Student: The target is a RusA family crossover junction endodeoxyribonuclease from Clostridioides difficile: MKVNFVIDGEPVGKERPRFNLATKRTYTPNKTKSYEELIKWLYQSKVKHYFEGYIKMTLRCYYSIAKSNSKKVKEQKRNNVLRPSKKPDIDNVVKIIADSLNEIAYKDDTQIVEVVASKHFSDEPRVEVILEDIS

The starting design, our first baseline, is a 70-residue minibinder: MTRRERVRRLLERHVARAVRDQRRAGRRIRVEAARAFELRDGHGRPIAGLVVLALVDGELRAIWELEPLN

Where do they meet?

Tutor: All structures and binding outcomes here are computed, with nothing measured experimentally. The binder's third strand pairs with a target strand, binder Leu60 and Ala62 making backbone hydrogen bonds to target Val6, and Ala62 also to Asp8. The face of the binder's sheet covers a helical surface that includes target Ser34, Glu37, Leu38, Trp41, Leu42 and Lys46.

Student: Does Arg35Met undermine what the baseline does well?

Tutor: Yes, it badly undermines predicted binding. Arg35, on the binder's first strand, lies against target Trp41, and the mutant has no reliable placement. Arginine may offer the aromatic ring a cation–π interaction that methionine cannot.

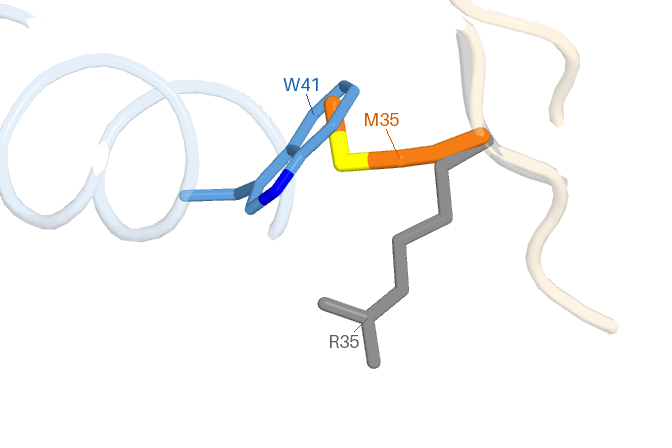
Arg35Met is overlaid on the baseline pose near target Trp41, with the old side chain gray, the new one orange and target residues blue. Throughout, dashed lines are the polar contacts of just the one model drawn; the description keeps to bonds found in a majority of the models.

Student: Is binding preserved, improved or reduced following Glu32Leu?

Tutor: Improved, in the prediction, so this becomes the baseline. The first-strand glutamate forms a salt bridge with target Lys46; leucine gives that up but keeps touching the lysine. It may suit the hydrocarbon stretch of that side chain.

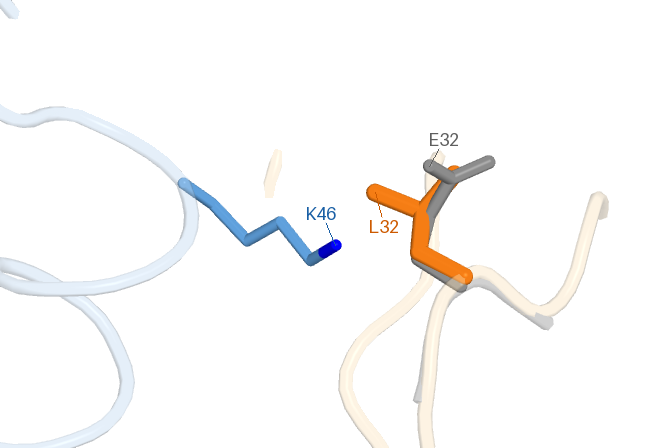
Glu32Leu is shown beside target Lys46.

Student: Where does Ala62Ser stand relative to the baseline?

Tutor: Far behind in predicted binding. Ala62 pairs with target Val6 and Asp8, whereas the mutant cannot be placed with confidence. Serine could make the same backbone bonds, so its hydroxyl may be the problem, adding bulk and polarity in a tight spot.

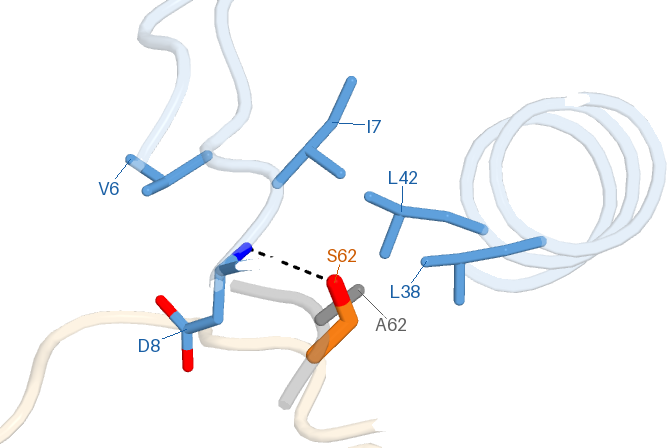
Ala62Ser is shown with target Val6, Ile7, Asp8, Leu38 and Leu42.

Student: Would His43Phe/Leu60Pro/Pro68Ser be a step backward?

Tutor: Yes, modelled binding worsens greatly, and no dependable complex emerges. Binder His43 and Pro68 have no lasting target contacts, while Leu60 nestles against target Phe5, Leu42 and Lys46. Proline fits strands poorly, making Leu60Pro the suspect, though this mutant does not isolate it.

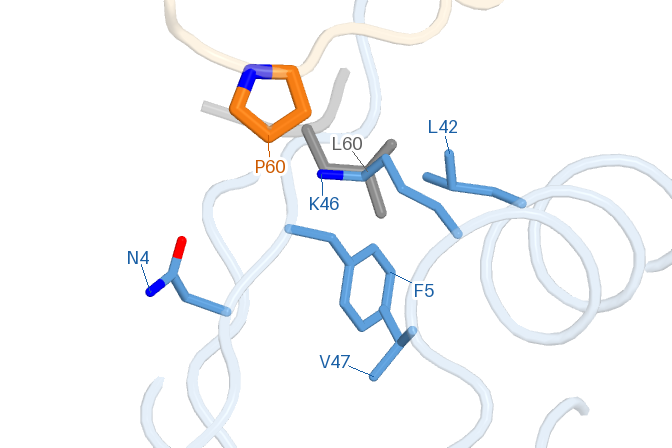
Leu60Pro is shown near target Phe5, Leu42 and Lys46.

Student: Is binding worse or better with Arg27Ile/Arg35Pro/Arg61Lys?

Tutor: Much worse, by prediction, with the binder's position uncertain. In the baseline, Arg27 and Arg61 form salt bridges with target Glu124 and Asp8 respectively, and Arg35 meets Trp41. Only lysine keeps its position's charge, and proline may distort the first strand, but the effects are inseparable.

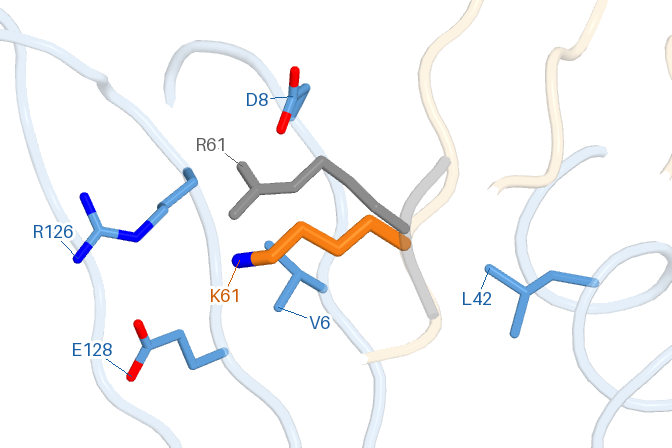
Arg61Lys is overlaid on the baseline pose near target Val6, Asp8 and Arg126.

Student: Does Ala18Val/Ala25Arg/Leu32Glu undermine the baseline?

Tutor: No, it is predicted to keep pace, and the baseline stays. In the binder's helix, Val18 remains off the interface and Arg25 reaches target Glu124. The restored Glu32 touches target Lys46, while binder Arg61 loses its packing against Asp8. Gains and losses may cancel.

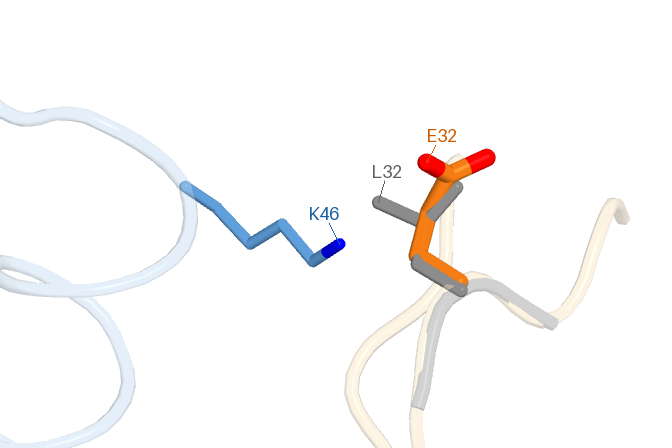
Leu32Glu is shown beside target Lys46.

Student: Is binding preserved, improved or reduced following His43Phe/Gly49Leu/Glu67Asp?

Tutor: Greatly improved, as computed, and all three mutations enter the baseline. Gly49, on the second strand, has no steady contact, but leucine reaches target Ser34, Glu37 and Leu38. Binder Glu59 also gains a hydrogen bond to target Asn4. Positions 43 and 67 stay off the interface, so leucine filling a gap against the helix is the likeliest explanation, although it is not tested alone.

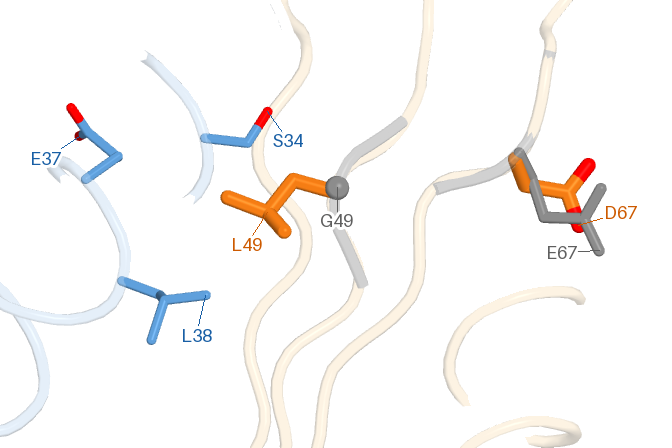
Gly49Leu and Glu67Asp are shown with target Ser34, Glu37 and Leu38.

Student: Where does Arg35Lys/Leu53Pro/Arg61Leu stand against this baseline?

Tutor: Far behind, in the prediction, without a trustworthy bound arrangement. Baseline Leu53 rests on target Trp41, Leu42 and Lys46, and proline could spoil both that packing and the second strand. Changing the Trp41 contact at 35 and removing the Asp8 salt bridge at 61 may contribute.

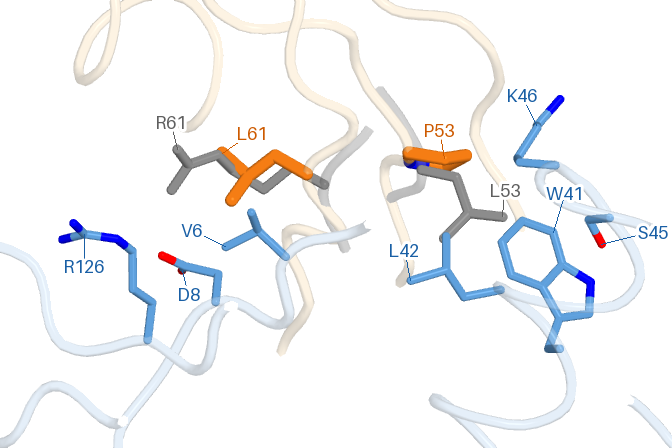
Leu53Pro and Arg61Leu are shown with target Val6, Asp8, Trp41, Leu42 and Lys46.

Student: Would Leu60Pro alone be a step backward?

Tutor: Yes, predicted binding falls sharply. The backbone bond to target Val6 survives, but packing against Phe5, Leu42 and Lys46 disappears, and binder Leu49 loses target Leu38. New contacts from binder Glu59 and Ala62 do not compensate. This suggests that strand pairing needs the support of leucine's side chain.

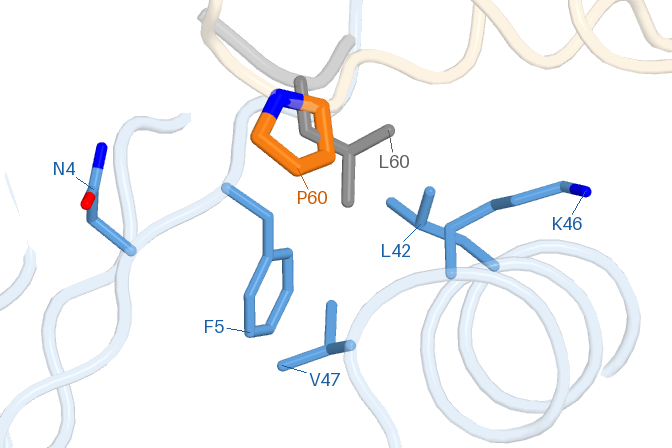
Leu60Pro is shown with target Asn4, Phe5, Leu42, Lys46 and Val47.

Student: Is binding worse or better with Leu66Tyr?

Tutor: Worse, as modelled. Leu66, on the third strand, only grazes target Asn30, Lys31 and Ser34. Tyrosine settles against Lys31, while binder Glu59 loses its bond to target Asn4. The ring may be too bulky, but the contacts give no clear explanation.

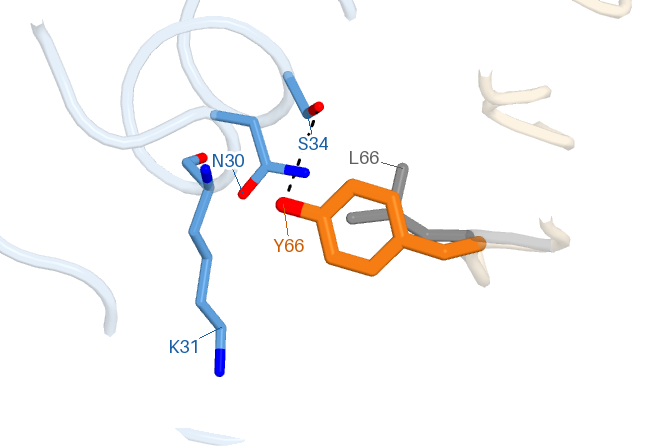
Leu66Tyr is shown near target Asn30, Lys31 and Ser34.

Student: Does Arg27Lys/Ile63Arg/Leu66Glu undermine what already works?

Tutor: No, predicted binding keeps pace, so the baseline is unchanged. Lys27 retains the salt bridge to target Glu124, Arg63 still touches Asp8, and Glu66 hydrogen-bonds to Ser34. Binder Trp64 gains target Val12, while Ile47 loses Asn30. The Glu59 bond disappears here too, so its loss alone is unlikely to explain the tyrosine result.

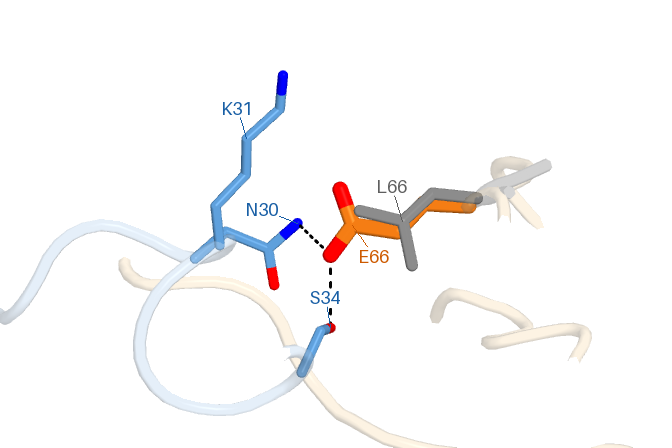
Leu66Glu is shown near target Asn30, Lys31 and Ser34.

Student: Is binding preserved, improved or reduced following Arg35Leu/Phe37Leu/Val51Trp?

Tutor: Severely reduced, by prediction, with no convincing docked structure. All three original residues touch target Trp41, and Val51 also meets Leu38. Tryptophan may overcrowd the space between sheet and helix, though replacing Arg35 could be enough by itself.

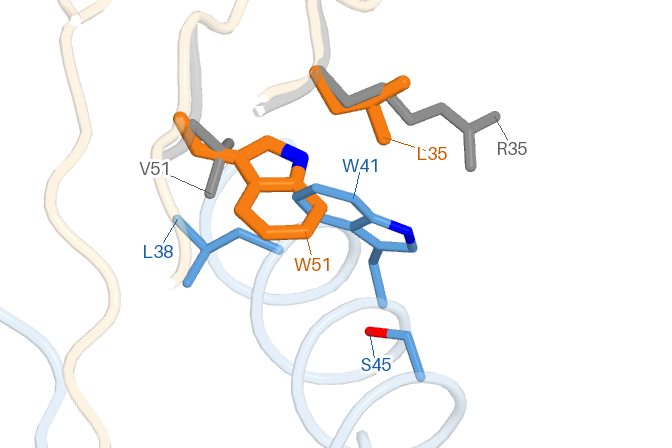
Val51Trp and Arg35Leu are overlaid on the baseline pose near target Leu38, Trp41 and Ser45.

Student: Where does Arg30Thr/Phe37Ile/Leu66Thr stand?

Tutor: Level with the baseline in predicted binding, and it is not carried forward. Ile37 loses phenylalanine's contacts with target Glu37 and Trp41, and binder Leu39 takes over from Leu49 against Glu37. Thr30 stays off the interface, and Thr66 just brushes target Ser34. The binder's Phe37 ring therefore seems dispensable in this combination.

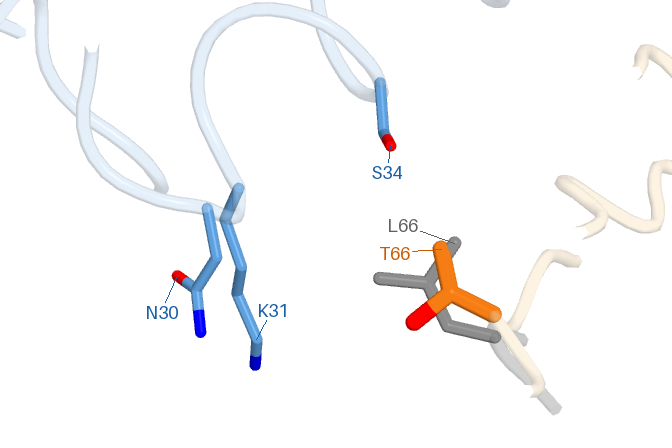
Leu66Thr is shown near target Asn30, Lys31 and Ser34.

Student: Would Ile63Asn be a step backward?

Tutor: No, the prediction is more like standing still, and Ile63 stays. Both residues lie against target Asp8, and asparagine's amide can donate a hydrogen bond. A new bond to Asp8 does appear, and binder Trp64 gains target Val12, but Glu59 loses its bond to Asn4. An added polar contact need not bring a net gain.

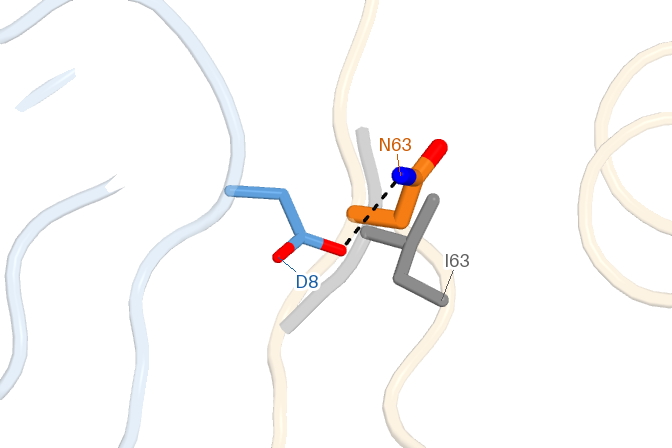
Ile63Asn is shown beside target Asp8.

Student: Is binding worse or better with Arg27His/Leu49His/Leu60Val?

Tutor: It is expected to be far worse. His27 trades the salt bridge with target Glu124 for a hydrogen bond. His49 bonds to the backbone of target Ser34 but loses Glu37, and the shorter Val60 no longer reaches Phe5. Poorer hydrophobic packing is plausible, though no single mutation can be blamed.

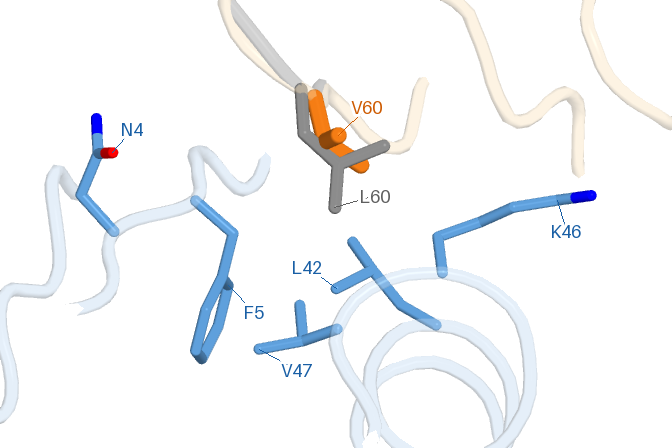
Leu60Val is shown near target Phe5, Leu42 and Lys46.

Student: Does Arg35Asp/Ile47Val/Leu49Ala undermine the baseline?

Tutor: Yes, predicted binding suffers heavily, and the binder's placement is unreliable. Aspartate reverses the charge beside target Trp41, valine shortens the side chain facing Asn30, and alanine probably reopens the gap over Ser34, Glu37 and Leu38. Any of these could contribute.

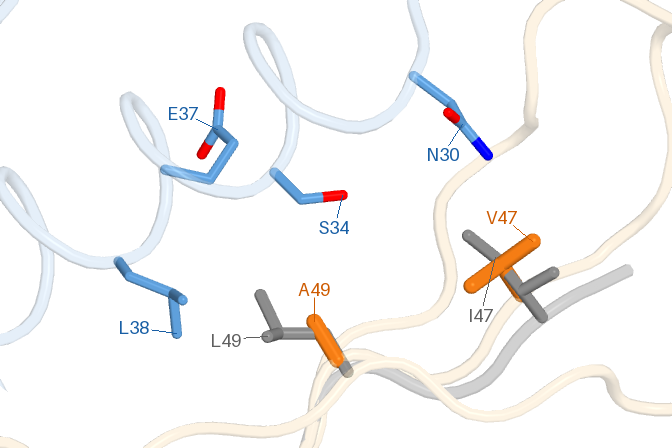
Leu49Ala and Ile47Val are shown with target Asn30, Ser34, Glu37 and Leu38.

Student: Which design comes out best overall?

Tutor: The one carrying Glu32Leu/His43Phe/Gly49Leu/Glu67Asp. It is predicted to bind far better than the start, with a confidently modelled interface. Its sequence is: MTRRERVRRLLERHVARAVRDQRRAGRRIRVLAARAFELRDGFGRPIALLVVLALVDGELRAIWELDPLN

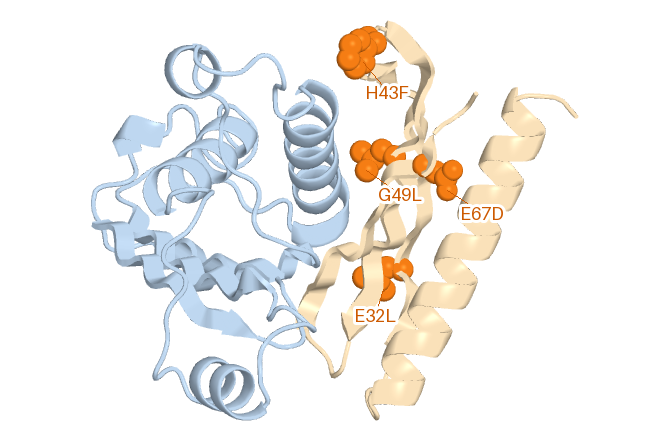
The final complex shows the target in pale blue and the binder in pale orange, with side chains that differ from the start as orange spheres.

Student: So what does this target want from a binder?

Tutor: The predictions favor a strand paired with target Val6 and Asp8, with leucine at binder position 60 reaching Phe5 and a small, nonpolar alanine at 62. They favor a hydrophobic face over the target's helix: binder Leu49, Val51, Leu53 and Trp64, though the last is never varied. Leucine at 32 suits target Lys46, and Arg35 is favored beside Trp41, since every mutant replacing it fares far worse, although only methionine is tried alone.

Binder positions 37, 63 and 66 appear more tolerant, and lysine can keep the salt bridge at 27. The predictions argue against proline in the contacting strands, serine at 62 and tyrosine at 66. Less certainly, because the evidence comes from combined mutations, they also discourage a bulky residue at 51 and smaller or more polar replacements for the leucines at 49 and 60.